Interviewer: How does a small helical binder grip a surface where nonpolar patches lie among charged side chains? That is the problem this site on cytidine deaminase poses for a 65-residue minibinder.

The target sequence is: MAQNIISKEVQAELFEKALSARDGSYSPYSKFRVGAALLTEDGIFYQGANIENASYGAAICAERTAYVKAVSEGHKKFKALAVSTDQDDFVSPCGICRQFISEFGPASLPVYLLNTKAEYQALTLGELLPHSFALEQGQKYLIEKLQDNKDRM

The starting binder is: SILNFLRRTIDYAIRRGFSEEAIRLLRKLLREFEESARREGEGSPRSLDIARRFLIIFKTLAEDQ

Predicted starting complex, target first:
């Protein structure tokens, strides 16, 4: 279970970093800030915030921002992820973010969803990525393309 | 005042035996609040956001206490 991997103090720091990461948001269109904090297996924190674009396909979520920073610096194994927003309701990562994160796993990775009321929901990455999601996303198209390869059917 | 409440919360955390790492985190947030409050007032959006983060972190540290 994810709880036996990180201490209460590390969890609190992860939450604080996710909450403060919202300040890095570029969200002029929605005015909706998202912050993320990612903990590597080596104990290093990476923060990310959402970056909107007038073309929604060009936007990048807070979770992916944190991941690309960490992976670009050589980290491939992770212990925990926290995501915060300005909302009272819990907001799950979007489908693209779930797929991106799943590349690195593990399925047991704890994902904490924070609200502004000092509450959180803890899920595993595996719980966030149901089978139907893979069918609906670009990952399904990529898998089909790779399986078909250059045969040119 | 909000500042006095945050200071008393840290005093409480010390008396309850929170770890040195936990106290450092709370003090870091208190310092952020102090700076924001000095510059913009305790009631400013930035100051209130820092105070909310402080309370969230305190609650997280206090779980299982």
């Amino acid at each position: 279970m994810a709880q036996n991997i990180i201490s209460k103090e590390v969890q609190a720091e992860l939450f604080e970093k996710a909450l403060s990461a919202r300040d890095g948001s570029y969200s002029p269109y929605s005015k909706f800030r998202v912050g993320a904090a990612l903990l590597t297996e080596d104990g290093i924190f990476y923060q990310g915030a959402n970056i909107e674009n007038a073309s929604y396909g060009a936007a990048i979520c807070a979770e992916r921002t944190a991941y690309v920073k960490a992976v670009s610096e050589g980290h491939k194994k992770f212990k925990a992820l926290a995501v915060s927003t300005d909302q009272d309701d819990f907001v799950s990562p979007c489908g693209i973010c779930r797929q991106f994160i799943s590349e690195f796993g593990p399925a047991s990775l704890p994902v904490y969803l924070l609200n502004t009321k000092a509450e959180y929901q803890a899920l595993t990455l595996g719980e966030l990525l149901p089978h139907s999601f893979a069918l609906e996303q670009g990952q399904k198209y990529l898998i089909e393309k790779l399986q078909d390869n250059k045969d040119r059917m | 005042s909000i500042l006095n409440f945050l200071r008393r919360t840290i005093d409480y955390a010390i008396r309850r035996g929170f770890s040195e790492e936990a106290i450092r985190l709370l003090r870091k947030l208190l310092r952020e609040f102090e700076e924001s409050a000095r510059r913009e007032g305790e009631g400013s959006p930035r100051s209130l956001d820092i105070a909310r983060r402080f309370l969230i972190i305190f609650k997280t540290l206090a779980e299982d206490q």

Designer: The structures are computer models, and every effect on binding is predicted from them rather than measured. Each mutant alters the best binder so far, the baseline, and is compared with it.

Interviewer: Binder Asp49 forms a salt bridge with target Arg22 but sits near target Asp23. Is Asp49→Gln predicted to strengthen or weaken binding?

Designer: It is predicted to weaken it. No reliable bound arrangement emerges, but the salt bridge probably outweighs the nearby repulsion.

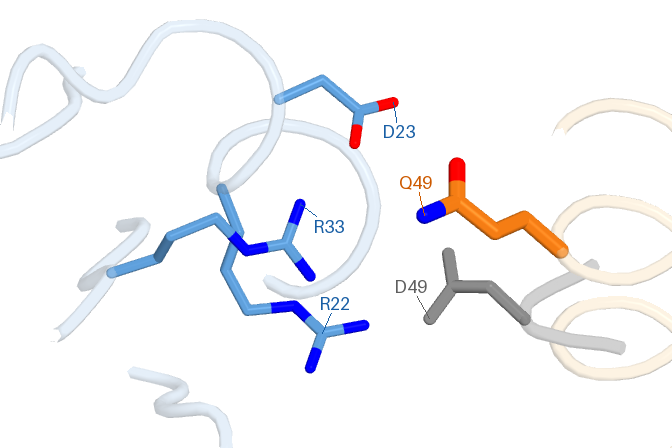
Asp49→Gln, with the old side chain gray, the new one orange, and target Arg22, Asp23 and Arg33 blue. Only one of the repeated predictions is pictured each time, with dashes for its possible hydrogen bonds; the text goes by what most predictions agree on, which may be fewer bonds.

Interviewer: Ile56, on the binder's third helix, rests against target Leu19 and Ala118. Does Ile56→Phe hold on more tightly?

Designer: Seemingly yes, with a large predicted gain, and it becomes the baseline. The ring keeps those contacts and adds target Phe15, Leu114 and Glu119, probably filling a largely nonpolar patch more completely.

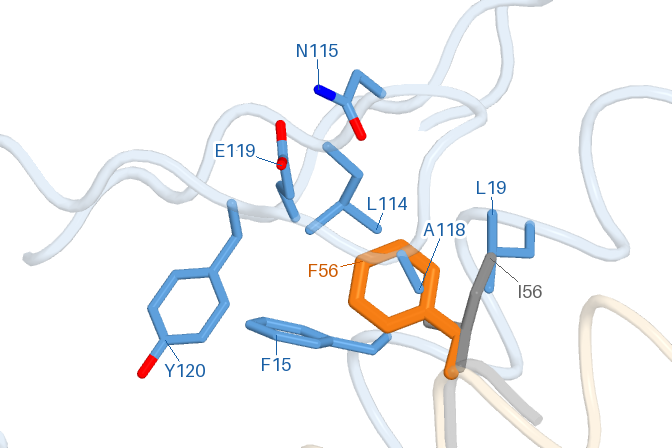
Ile56→Phe beside target Phe15, Leu19, Leu114 and Ala118.

Interviewer: Is Phe56→Trp, on that same patch, deleterious to binding?

Designer: Yes, it is predicted to be highly deleterious. Tryptophan touches the same residues, but binder Thr60 loses contact with target Phe15, and binder Leu61 with target Lys8. The bigger ring may nudge the helix away.

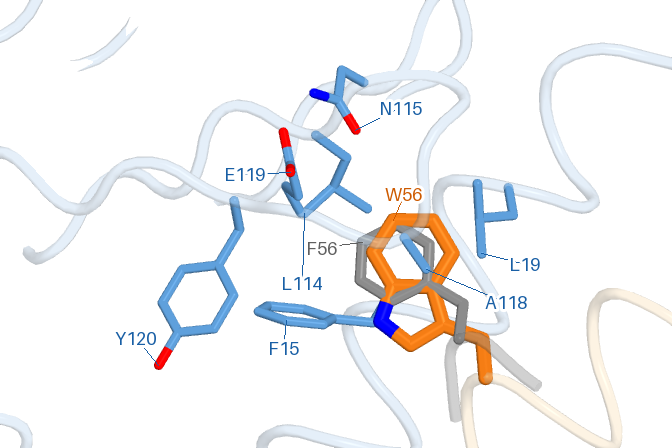
Phe56→Trp beside target Phe15, Leu19 and Leu114.

Interviewer: Binder Leu61 lies against target Lys8, Glu9 and Ala12. Which direction does affinity move with Leu61→Asp?

Designer: Sharply downward, in the prediction. The binder's placement becomes uncertain; aspartate presumably sacrifices nonpolar contact while bringing negative charge toward target Glu9.

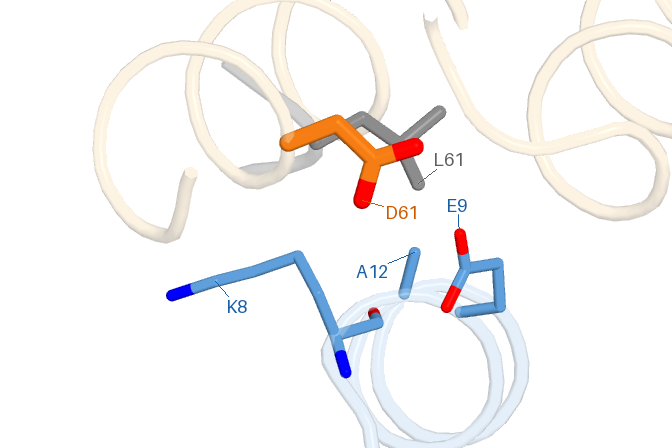
Leu61→Asp laid onto the baseline's pose, with target Lys8, Glu9 and Ala12.

Interviewer: Glu63, in the binder's tail, touches and hydrogen-bonds to target Tyr120. Does Glu63→Asn hurt binding?

Designer: No, predicted binding is essentially unchanged. Asparagine trades those contacts for a backbone hydrogen bond with target Lys8, perhaps an even exchange. The baseline keeps Glu63.

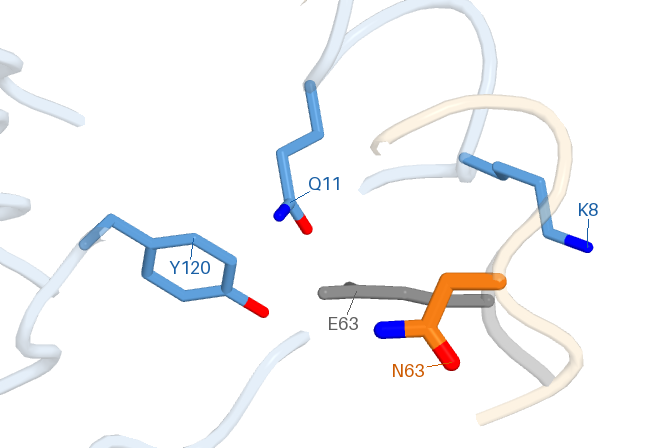
Glu63→Asn with target Lys8, Gln11 and Tyr120.

Interviewer: Leu29, on the binder's second helix, leans on target Glu16. Should Leu29→Phe strengthen or weaken binding?

Designer: It is predicted to weaken it greatly. There is no dependable structure to explain why, though a rigid ring may not fit where leucine does.

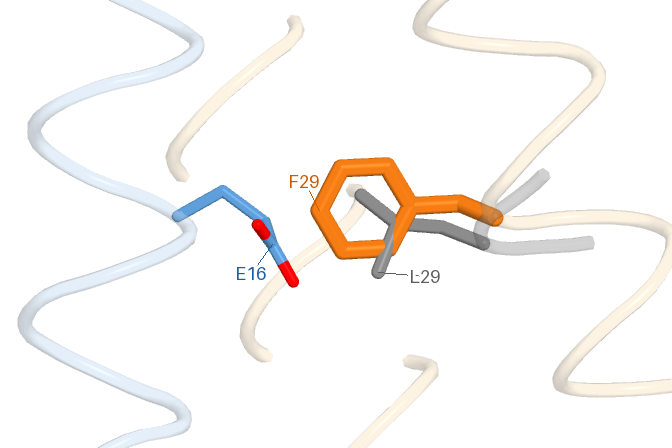
Leu29→Phe beside target Glu16.

Interviewer: Binder Phe56 covers the patch around target Phe15, and binder Glu63 meets target Tyr120. Does combining Phe56→Tyr and Glu63→Asp tighten the hold?

Designer: Seemingly not; the modelled grip loosens greatly, with no clear docking position. Burying a hydroxyl could be costly, or the shorter acid could miss Tyr120, but the effects cannot be separated.

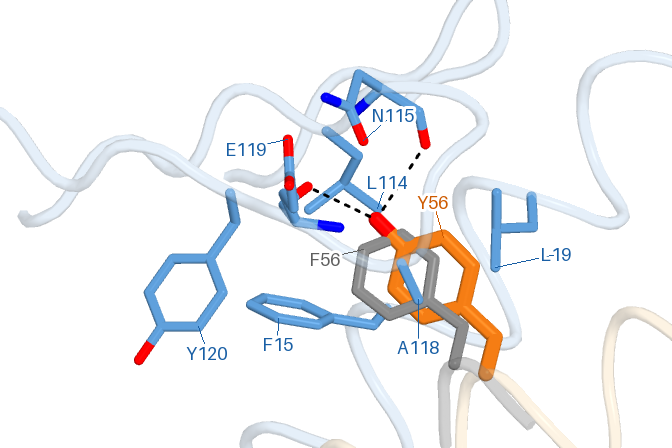
Phe56→Tyr with target Phe15, Leu19 and Tyr120.

Interviewer: Thr9, on the binder's first helix, has no lasting target contact, whereas Phe56 sits on that patch. Is Thr9→Ile with Phe56→Met deleterious?

Designer: Yes, the pair is predicted to be deleterious. Ile9 makes no lasting contact either, while Met56 gains target Tyr120 but loses Leu114 and Glu119. Losing the flat ring is a plausible cause, though neither mutation appears alone.

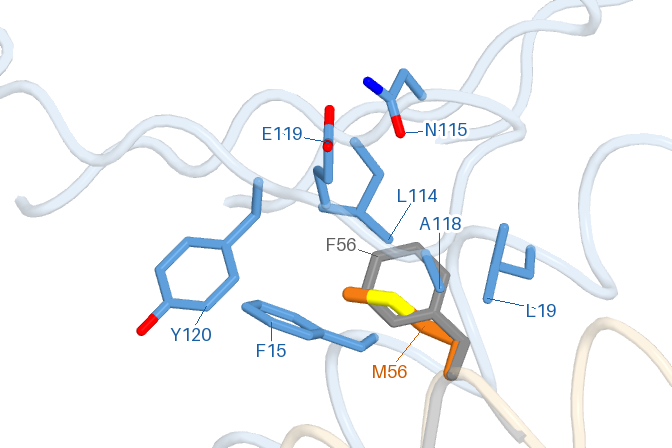
Phe56→Met with target Phe15, Leu114, Glu119 and Tyr120.

Interviewer: Lys28, on the binder's second helix, only grazes target Glu16. Which way does affinity move with Lys28→Arg?

Designer: Upward, by prediction, so Arg28 joins the baseline. It forms a salt bridge with target Glu13, which apparently outweighs sitting near the target's positive Lys17.

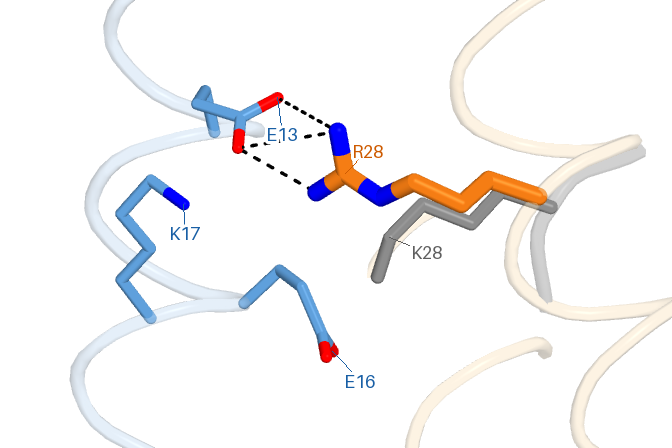
Lys28→Arg with target Glu13, Glu16 and Lys17.

Interviewer: On the same helix, binder Glu21 touches target Glu9 despite their like charges. Does Glu21→Arg hurt binding?

Designer: Yes, it hurts predicted binding. Arginine still touches Glu9 and adds a salt bridge with target Glu13, so the contacts don't explain the loss.

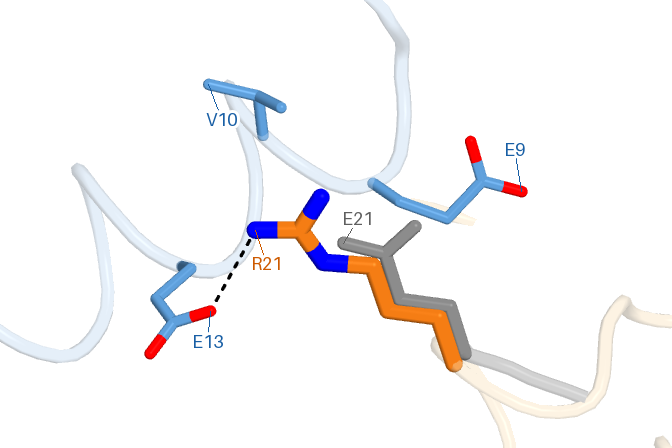
Glu21→Arg with target Glu9, Val10 and Glu13.

Interviewer: Binder Arg53 forms a salt bridge with target Glu16 and lies across target Leu19 and Ser20. Is Arg53→Glu expected to strengthen or weaken binding?

Designer: It is expected to weaken it severely, and no convincing complex emerges. Reversing the charge probably turns attraction to Glu16 into repulsion.

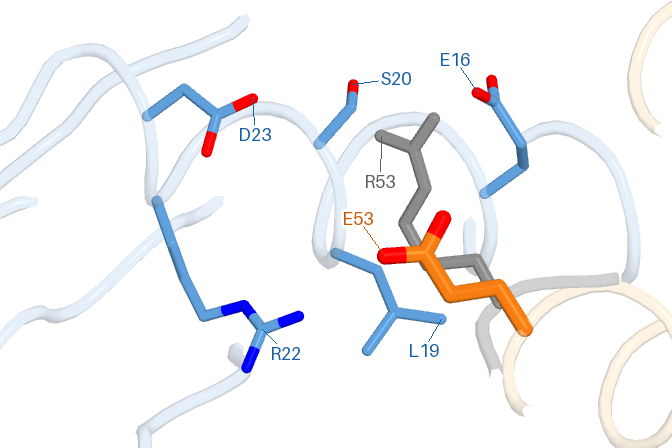
Arg53→Glu with target Glu16, Leu19 and Ser20.

Interviewer: Back at binder Phe56, against target Phe15, Leu19 and Leu114, does Phe56→Asn hold on more tightly?

Designer: Seemingly not; the computed grip is far looser. Its position on the target is unresolved, but a small polar amide is likely a poor partner for those greasy side chains.

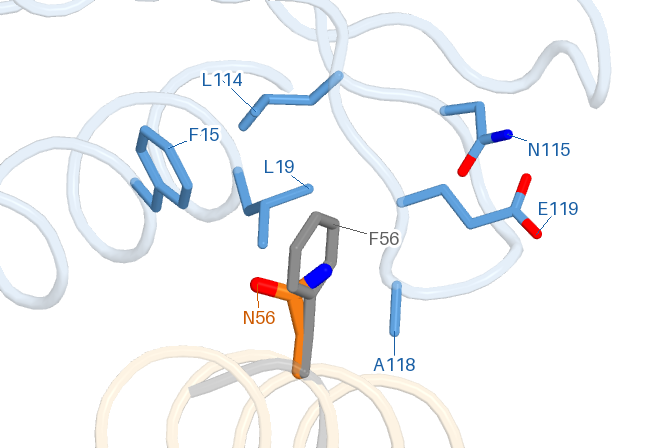
Phe56→Asn beside target Phe15, Leu19 and Leu114.

Interviewer: Binder Thr60 contacts target Gln11, Ala12 and Phe15, while Asp64 in the binder's tail brushes target Lys8. Is Thr60→Val with Asp64→Glu deleterious?

Designer: No, it is predicted to be advantageous, and both mutations enter the baseline. Val60 keeps the same neighbours, and Glu64 has no persistent contact. Swapping a hydroxyl for a methyl may suit Ala12 and Phe15, but the credit belongs to the pair.

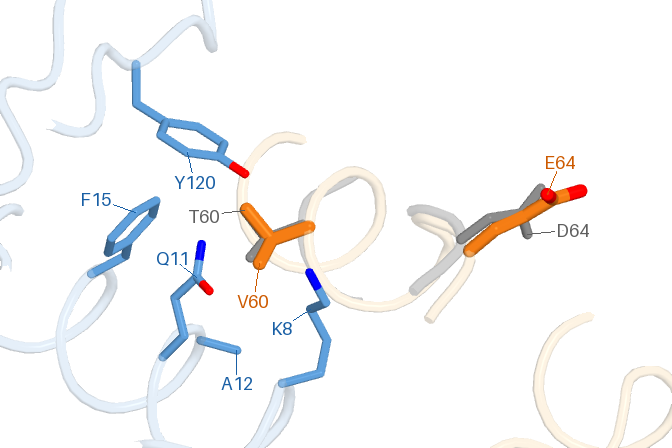
Thr60→Val and Asp64→Glu with target Lys8, Gln11, Ala12 and Phe15.

Interviewer: Ala22, on the binder's second helix, scarcely reaches target Glu9, and binder Glu64 has no regular partner. Where does affinity move with Ala22→Asp plus Glu64→Asp?

Designer: Steeply downward, in the prediction. Asp64 skims target Lys8, and Asp22 presses against the like-charged target Glu9. Binder Ser19 and Leu61 lose their contacts with Glu9, and binder Gln65 loses Lys8. Repulsion may disturb this end of the interface, though neither mutation is isolated.

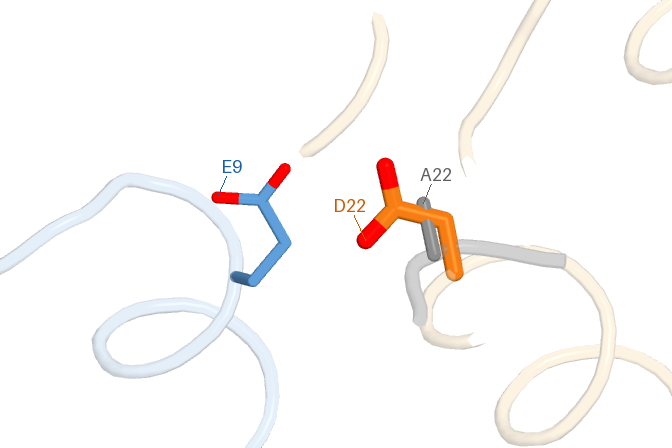
Ala22→Asp beside target Glu9.

Interviewer: Binder Leu61 still meets target Lys8, Glu9 and Ala12. Does Leu61→Gly hurt binding?

Designer: Yes, predicted binding suffers badly, and the binder has no well-defined placement. Glycine removes the side chain that makes those contacts and may also loosen the helix.

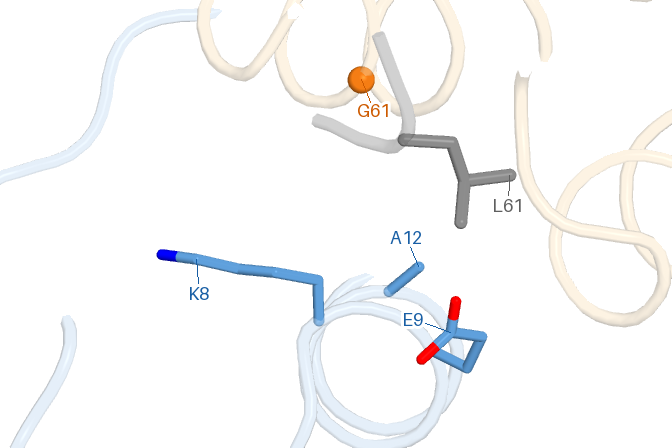
Leu61→Gly with target Lys8, Glu9 and Ala12.

Interviewer: Binder Leu25 nestles against target Ala12, Glu13 and Glu16. Is Leu25→Phe predicted to strengthen or weaken binding?

Designer: It is predicted to weaken it greatly. The ring touches the same residues, so the contacts offer no clear explanation; its shape may fit less well between the helices.

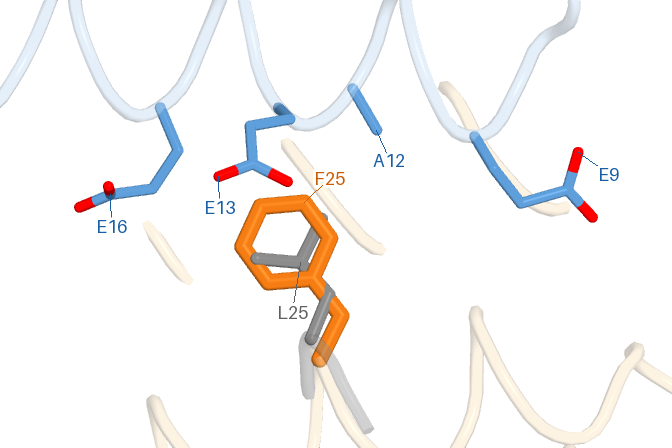
Leu25→Phe with target Ala12, Glu13 and Glu16.

Interviewer: Which design comes out best overall?

Designer: The one carrying Lys28→Arg, Ile56→Phe, Thr60→Val and Asp64→Glu. It is predicted to bind far better than the start, and its interface is modelled with confidence.

Its sequence is: SILNFLRRTIDYAIRRGFSEEAIRLLRRLLREFEESARREGEGSPRSLDIARRFLFIFKVLAEEQ

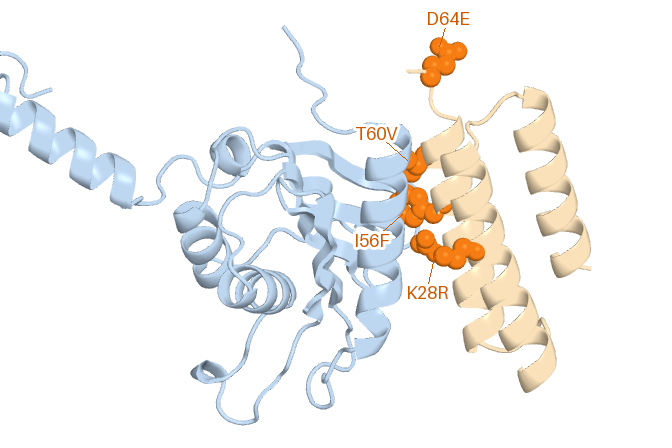
The final complex, with the target pale blue, the binder pale orange and side chains that differ from the start as orange spheres.

Interviewer: So what does this target want from a binder?

Designer: The predictions favor a closely fitted nonpolar core on the binder's second and third helices. Phenylalanine is the best residue tried at binder position 56, against target Phe15, Leu19 and Leu114. Binder Leu25, Leu29, Ile57, Val60 and Leu61 cover the target helix around Ala12 and Glu16, although valine's advantage appears only alongside binder Glu64.

Around that core, they favor salt bridges: binder Arg28 to target Glu13, binder Arg53 to target Glu16, and binder Asp49 to target Arg22. The final model also pairs binder Arg46 with target Asp23, a contact no mutant tests.

On the binder, they disfavor phenylalanine at 25 or 29, an oversized or small polar residue at 56, aspartate or glycine at 61, neutralizing 49, reversing the charge at 53, and probably an acid at 22. Even an added salt bridge can accompany weaker predicted binding, as Glu21→Arg shows, so charge matching has to be judged position by position.